Mutating a minibinder against a YCII-related domain-containing protein

The target was a YCII-related domain-containing protein from the Terrabacteria group.

Target sequence: MKYLLMIYASTEEWEALSESEHARMDADYEQLLADCTASGEWLAGDPLAGPPAGRAVRVRDGRTLVTDGPYLELKEHMAGYWLVDCESMDRAVEIAARFPDARHWGVEVRPLLGPGGAADDL

Starting binder sequence: LRRRGYRDVKVRPVRNKKTGEATFLVFYTFPEGYRSAFKIPIDDDELSRSMTDEELERIARAIERELNQ

Structure prediction before any mutation:
């Protein structure tokens, strides 16, 4: 079953972390990715540019409305994503808990609805 | 691989236990300080033996292409 892991962070808080905590976060990320690549569970993932690089787009009465920044203004923002294929939600939560971002901010786990999505079993 | 300010490039070999596919995970740090990675497929011979100069150059060019996109 496929799950989207939405990795949240605060840029300000991340910048305030010590060099040793950055190094620990990098090491934890590298080992987690290596493990999930070895297990075949990791499908894709990338970091995202910070919210100021984003655009929110709406269409109203045939007009395209574009604003700078994120669709939702939050203290913590989506800083990256992983797409994983694993056996259960419990396994996806285990993977998410290994993200260093989960101990500082958070990771949201959402099952995909399409072919191979967990919602077909619910 | 410092042309665009990427830092701390590290290569780690990994085998997918489900498919048997061998890859290099290429870790790097963006100028902003974020860590990321991408995969380069490799065959079993490249993983289990010393690489030739040609194989090393292929891998180096693949890394350069990904980081210069």
């Amino acid at each position: 079953m496929k799950y989207l892991l939405m990795i949240y962070a605060s840029t300000e808080e991340w910048e305030a972390l010590s060099e040793s905590e950055h190094a620990r976060m990098d090491a934890d990320y590298e080992q987690l990715l290596a493990d999930c690549t070895a297990s075949g569970e990791w499908l894709a993932g990338d970091p995202l540019a910070g919210p100021p690089a984003g655009r929110a787009v709406r269409v109203r009465d045939g007009r395209t409305l574009v604003t700078d920044g994120p669709y939702l203004e939050l203290k913590e923002h989506m800083a990256g994503y992983w797409l994983v294929d694993c056996e259960s939600m419990d396994r996806a939560v285990e993977i998410a808990a290994r993200f260093p971002d989960a101990r500082h901010w958070g990771v949201e786990v959402r099952p995909l609805l399409g072919p191979g999505g967990a919602a077909d079993d619910l | 691989l410092r042309r665009r300010g990427y830092r701390d490039v590290k290569v780690r070999p990994v085998r997918n236990k489900k498919t048997g596919e061998a890859t290099f995970l290429v870790f790097y740090t963006f100028p902003e300080g974020y860590r990321s990675a991408f995969k380069i497929p490799i065959d079993d011979d490249e993983l289990s033996r010393s690489m030739t100069d040609e194989e090393l150059e292929r891998i180096a060019r693949a890394i350069e292409r990904e980081l210069n996109q």

All structures and binding outcomes here were predicted from modeled complexes, not measured.

The first candidate, F30L, increased the binder's predicted affinity. Phe30, on the binder's second strand, had rested against Pro47 in a target loop, and leucine did the same. The smaller side chain may have fitted there more comfortably, though the contacts showed no clear cause. F30L became part of the parent sequence, the best design so far and the base for further mutations.

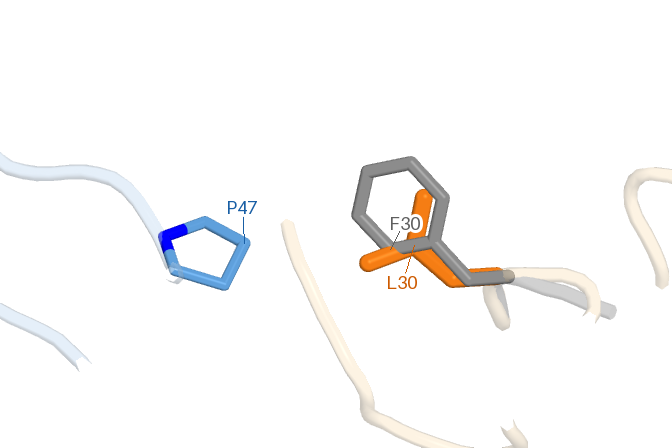
F30L beside target Pro47, with the old side chain in gray, the new one in orange and the target residue in blue. The close-ups each come from a single predicted structure, whose polar contacts are dashed; the text counts only contacts that most of the models share.

In silico, the P41E variant's affinity improved over the parent sequence. Neither proline nor glutamate at this binder loop position made steady contact with the target, and binder Lys18 eased away from target Ser39, so the contacts did not explain the gain. P41E was carried forward alongside F30L.

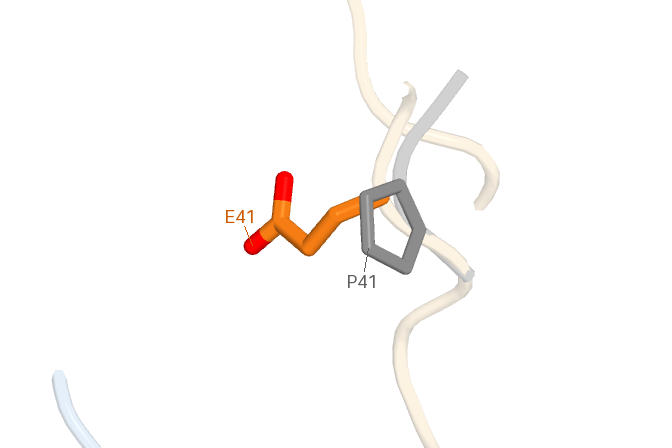
P41E, with no target residue near enough to be drawn.

Once L30F was made, the predicted interaction was undermined. This reversion put phenylalanine back against target Pro47. Leucine was thus preferred with either proline or glutamate at binder position 41, and it stayed.

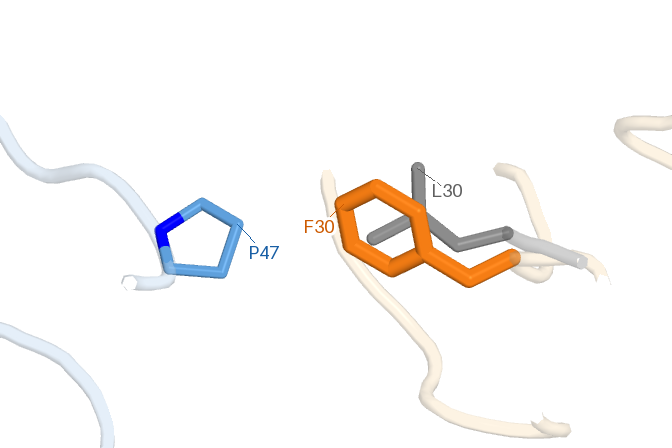
L30F beside target Pro47.

The L25R mutation sharply decreased predicted affinity. Leu25, on the binder's second strand, had nestled against Leu33, Ala34 and Thr37 of a target helix. With arginine there, the binder could not be placed reliably on the target. A long, charged side chain probably suited this largely nonpolar patch poorly, since burying a charge without a partner is costly.

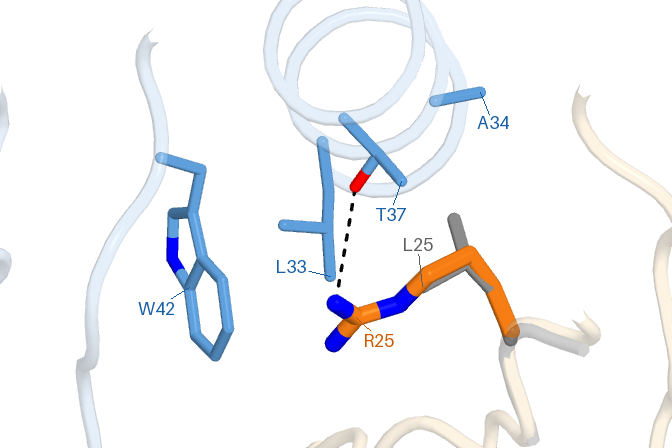
L25R with target Leu33, Ala34, Thr37 and Trp42.

The computed affinity of the K17T candidate was on par with the parent sequence. Lys17, in a binder loop, had touched target Ala38 and shared a backbone-to-backbone hydrogen bond with it. Threonine kept both contacts and added another hydrogen bond to that residue's backbone. The extra bond brought no evident benefit, and the parent sequence kept lysine.

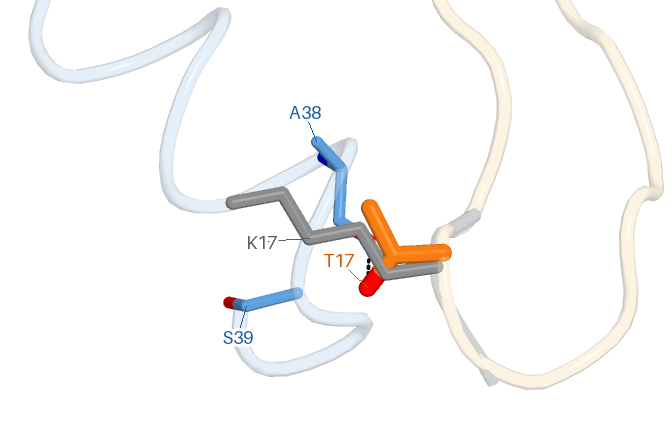
K17T with target Ala38 and Ser39.

With K10S in place, the modeled interaction was weakened. Lys10, on the binder's first strand, had formed a salt bridge with Glu30 on the target helix. Serine, short and uncharged, made no lasting contact, so the missing charge pair was the likely cost.

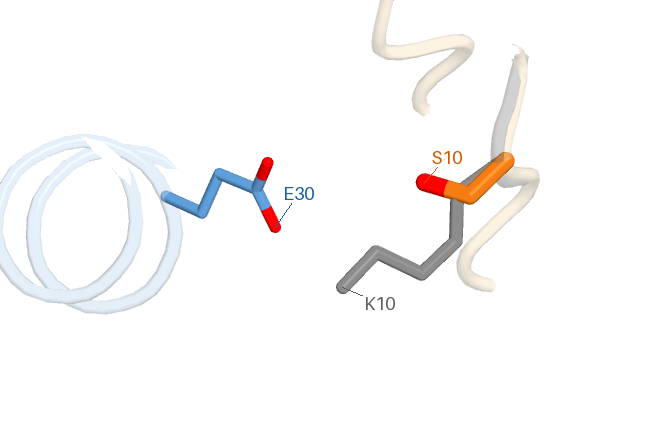
K10S near target Glu30.

Within the binder, F27K greatly decreased predicted affinity. Phe27, on the second strand, had lain against target Tyr29, Glu30 and Leu33, and the lysine variant gave no dependable complex. Although a nearby glutamate might seem to invite a positive charge, the site apparently needed the broad nonpolar surface that the ring supplied.

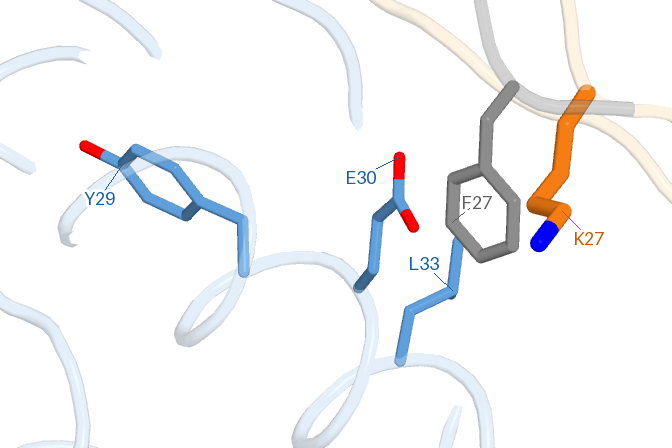
F27K with target Tyr29, Glu30 and Leu33.

In silico, the affinity of L25H+Y34L+A37V+K39F declined relative to the parent sequence. Binder His25 still met target Leu33 and Thr37, hydrogen bonding to the latter, but lost target Ala34. On the binder's third strand, Leu34 took over the tyrosine's contact with target Trp14, Val37 pressed against target Leu33, and Phe39 reached that same leucine while keeping the lysine's contact with target Trp42. Meanwhile, binder Phe27 and Arg35 lost target Tyr29, and binder Leu30 lost target Pro47. These losses may have outweighed the new packing, but no single mutation could be blamed.

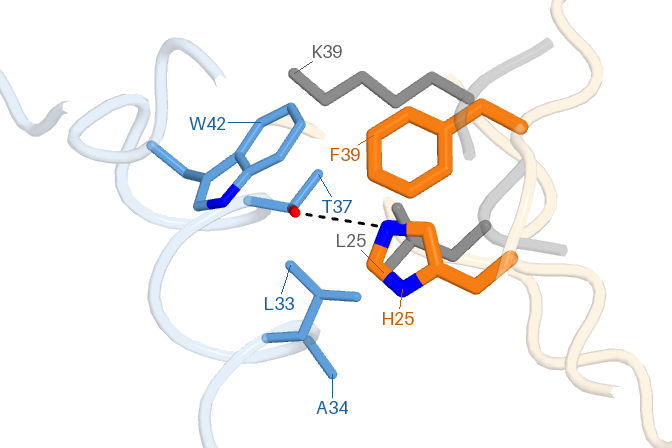
L25H and K39F with target Leu33, Ala34, Thr37 and Trp42.

Once K17F+L25D+G33I+R35Y was introduced, the predicted interaction was severely undermined, and no reliable binding arrangement emerged. The set altered the binder loop at target Ala38, enlarged a glycine that had grazed target Trp14, and removed the salt bridge from binder Arg35 to target Glu30. It also put a charge in place of binder Leu25, a plausible liability given L25R, though the effects could not be separated.

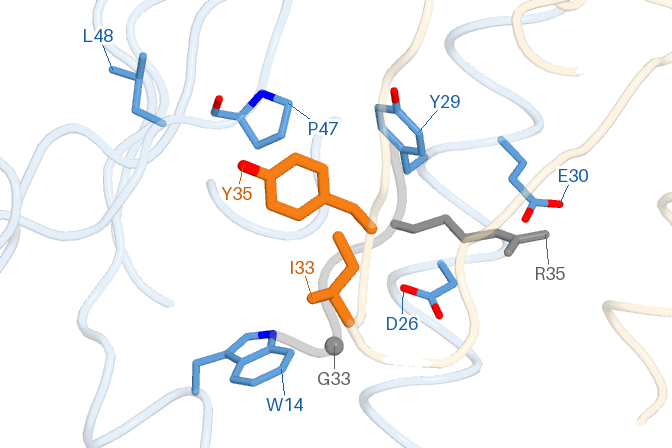
R35Y and G33I, overlaid on the parent sequence's pose, with target Trp14, Asp26, Tyr29, Glu30, Pro47 and Leu48.

The S36F mutation decreased the binder's predicted affinity. Both serine and phenylalanine at this third-strand position touched target Pro47. With the ring present, neighboring binder Arg35 lost its contact with target Tyr29, while binder Thr23 gained one with target Thr37. The added bulk may have nudged the strands into a less favorable seating.

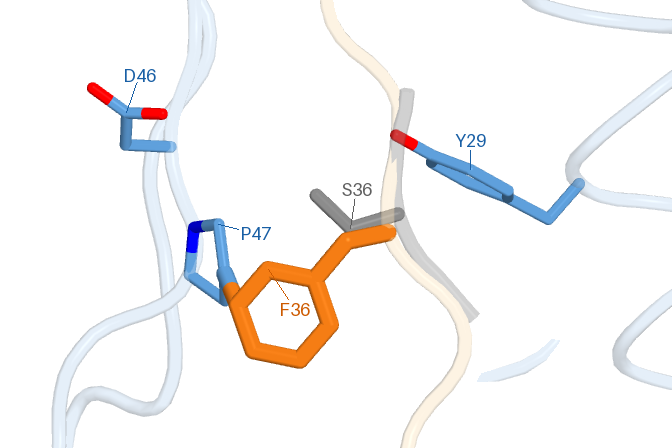
S36F with target Tyr29, Asp46 and Pro47.

The R12Y candidate's computed affinity fell far below that of the parent sequence. Arg12, on the binder's first strand, had hydrogen bonded to target Gln31 and leaned on target Ala34. Tyrosine lost the bond and only brushed the alanine, which also slipped out of contact with binder Val14. A rigid ring perhaps could not lie along the helix as the flexible arginine had.

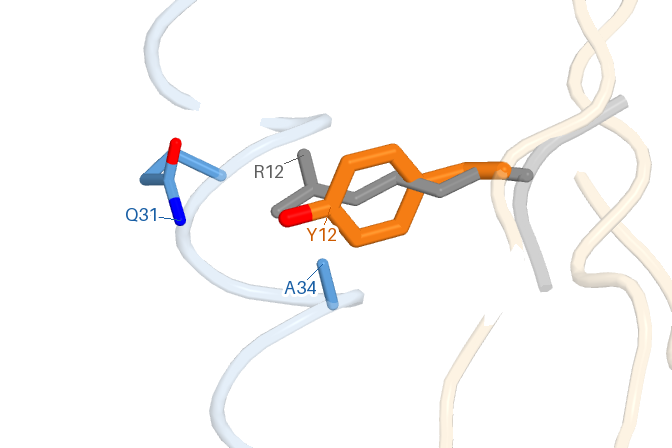
R12Y with target Gln31 and Ala34.

With K10F+V14L+K17I+L25P, the modeled interaction was badly weakened, leaving the binder's position uncertain. The set removed the Lys10 salt bridge to target Glu30 and changed the binder residues covering target Leu33, Ala34, Thr37 and Ala38. Proline also lacks the backbone NH used in strand pairing, so it may have disturbed the binder's sheet, although its role was not isolated.

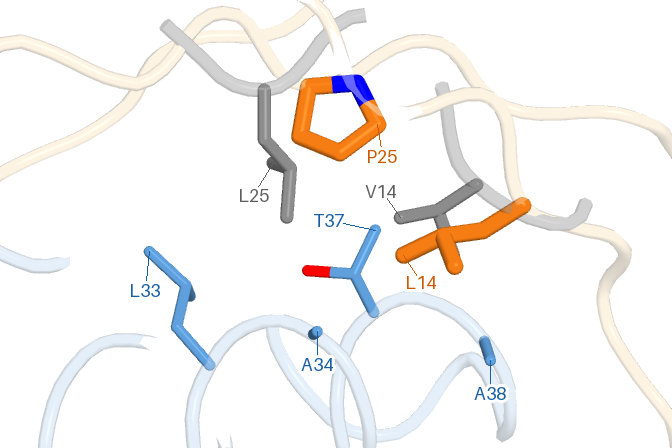
V14L and L25P with target Leu33, Ala34, Thr37 and Ala38.

Within the binder, R35K sharply decreased predicted affinity. From the third strand, Arg35 had stretched across target Asp26, Tyr29 and Glu30, forming a salt bridge with the glutamate. Lysine retained only the Asp26 contact. Positive charge alone was evidently insufficient, and arginine's longer reach and flat, hydrogen-bonding guanidinium group probably mattered. A new contact between binder Thr23 and target Thr37 did not compensate.

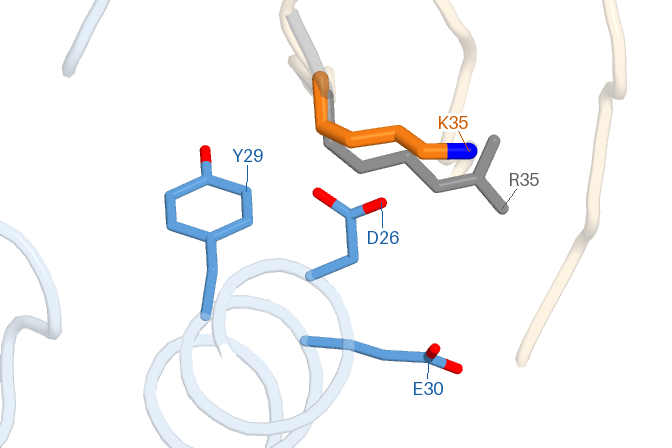
R35K with target Asp26, Tyr29 and Glu30.

In silico, the K17V+G33N+Y34I+A37W candidate's affinity declined relative to the parent sequence. Binder Val17 preserved the backbone bond to target Ala38, and Asn33, like the glycine before it, only skimmed target Trp14. Binder Ile34 met target Pro47 instead of Trp14, while binder Trp37 settled against target Leu33 and Trp42. As in the set containing A37V, binder Phe27 and Arg35 lost target Tyr29, and binder Leu30 lost target Pro47. Bulk at position 37 may have displaced these contacts, but both sets also replaced binder Tyr34.

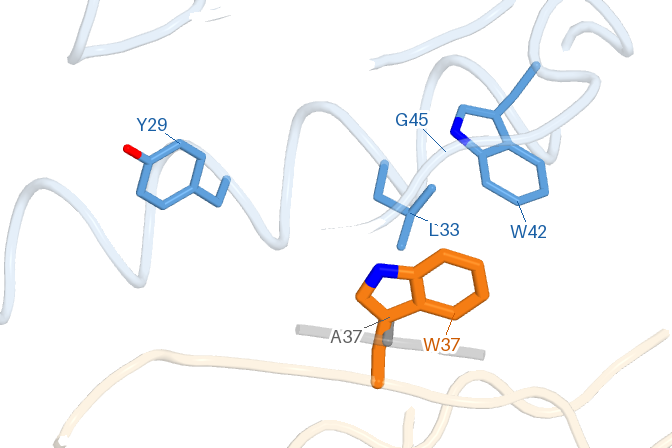
A37W with target Tyr29, Leu33, Trp42 and Gly45.

Once K18R+T23Y+R35Y+S36F was made, the predicted interaction was greatly weakened, with no trustworthy complex to inspect. Binder Lys18 and Thr23 had made little or no target contact. The set did, however, remove the Arg35 salt bridge and include S36F, already unfavorable alone. Two adjacent rings may have been hard to accommodate on the binder's third strand, though any of the mutations could have contributed.

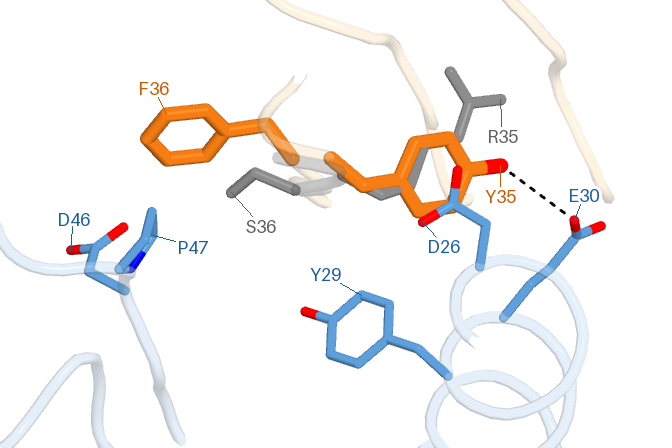
R35Y and S36F with target Asp26, Tyr29, Glu30, Asp46 and Pro47.

On its own, R35Y decreased the binder's predicted affinity. Tyrosine stayed against target Asp26 and Tyr29 but replaced the salt bridge to Glu30 with a hydrogen bond. That glutamate gained packing from binder Lys10 and a salt bridge from binder Arg12, and binder Thr23 met target Thr37. The decline was smaller than with R35K, suggesting that spanning this patch mattered more than merely keeping the charge.

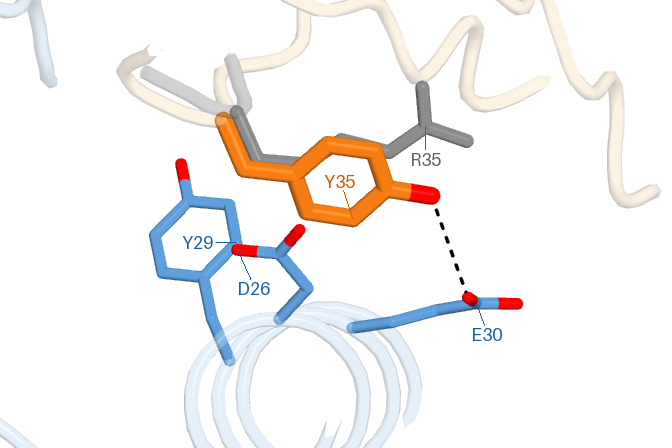
R35Y with target Asp26, Tyr29 and Glu30.

The K10H variant's computed affinity dropped steeply relative to the parent sequence. Histidine, shorter than lysine and mostly neutral, offered target Glu30 a hydrogen bond in place of the salt bridge. This again pointed to the value of the charge pair, although the contacts did not explain why histidine fared worse than serine.

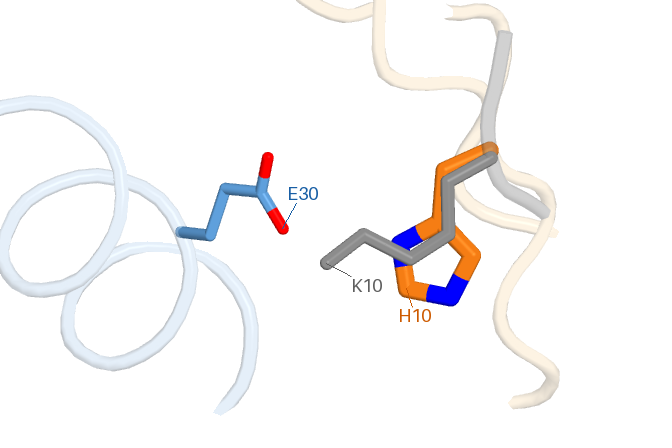
K10H near target Glu30.

With R12T+K17T+L25A+F27I in place, the predicted interaction was severely undermined, and the binder had no well-defined placement. K17T had been neutral alone. The other mutations all shortened side chains facing the target helix between Tyr29 and Thr37, and together probably left it poorly covered, even though binder positions 25 and 27 remained nonpolar.

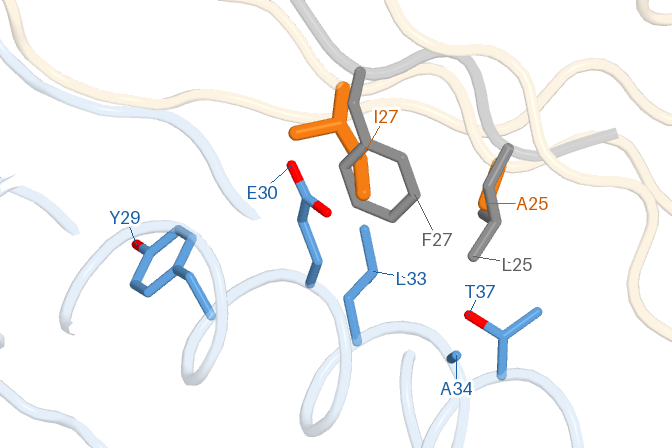
F27I and L25A with target Tyr29, Glu30, Leu33, Ala34 and Thr37.

The L1M+K17T+T23V+A37G combination increased the binder's predicted affinity and was kept. Binder Met1, like the leucine it replaced, made no steady target contact. Binder Thr17 again added a hydrogen bond to the backbone of target Ala38, and Val23, on the binder's second strand, came just within reach of target Thr37. Binder Gly37 lightly touched target Trp42 and Gly45 as well as Tyr29 and Leu33, which alanine had grazed. Removing the methyl group may have let the strand sit closer, but no mutation could be credited individually. Binder Arg12 lost target Gln31 and Ala34, and binder Val14 also lost that alanine, so the loss of these same contacts was unlikely to be the whole explanation for R12Y.

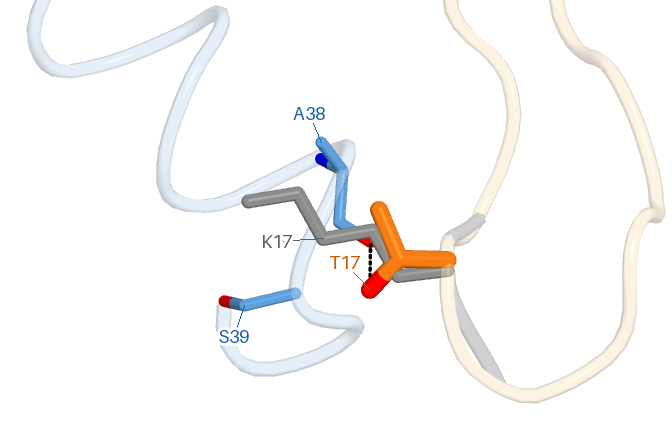
K17T with target Ala38 and Ser39.

That candidate was the best overall. It carried L1M+K17T+T23V+F30L+A37G+P41E, had a confidently modeled interface, and was predicted to bind far better than the starting design.

Final binder sequence: MRRRGYRDVKVRPVRNTKTGEAVFLVFYTLPEGYRSGFKIEIDDDELSRSMTDEELERIARAIERELNQ

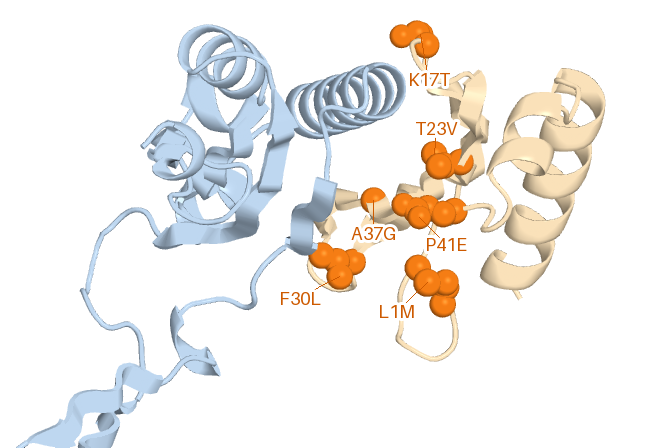
The whole final complex, with the target in pale blue, the binder in pale orange and side chains that differ from the start as orange spheres.

Taken together, the predictions favored a binder whose strands covered the target helix with a nonpolar center and positive charges beside it. Binder Leu25 and Phe27 formed that center around target Leu33, with binder Val14 extending it to target Thr37 and Ala38. Target Glu30 was best served by salt bridges from lysine at binder position 10 and arginine at 35, where even lysine was a poor substitute.

Around the edges, the favored binder had leucine at 30 and a small serine at 36 against target Pro47, and retained Tyr34 against target Trp14 and Lys39 against target Trp42. Binder position 17 held target Ala38 through the backbone and accepted lysine or threonine. Glutamate at binder position 41 helped without a steady contact, while glycine at 37 was supported only as part of a set.

The predictions argued against putting a charge at binder position 25 or 27, giving up either salt bridge, or placing tyrosine at 12 or phenylalanine at 36. More tentatively, since the evidence came from combined mutations, they also disfavored shrinking the binder's nonpolar center or adding bulk at its position 37.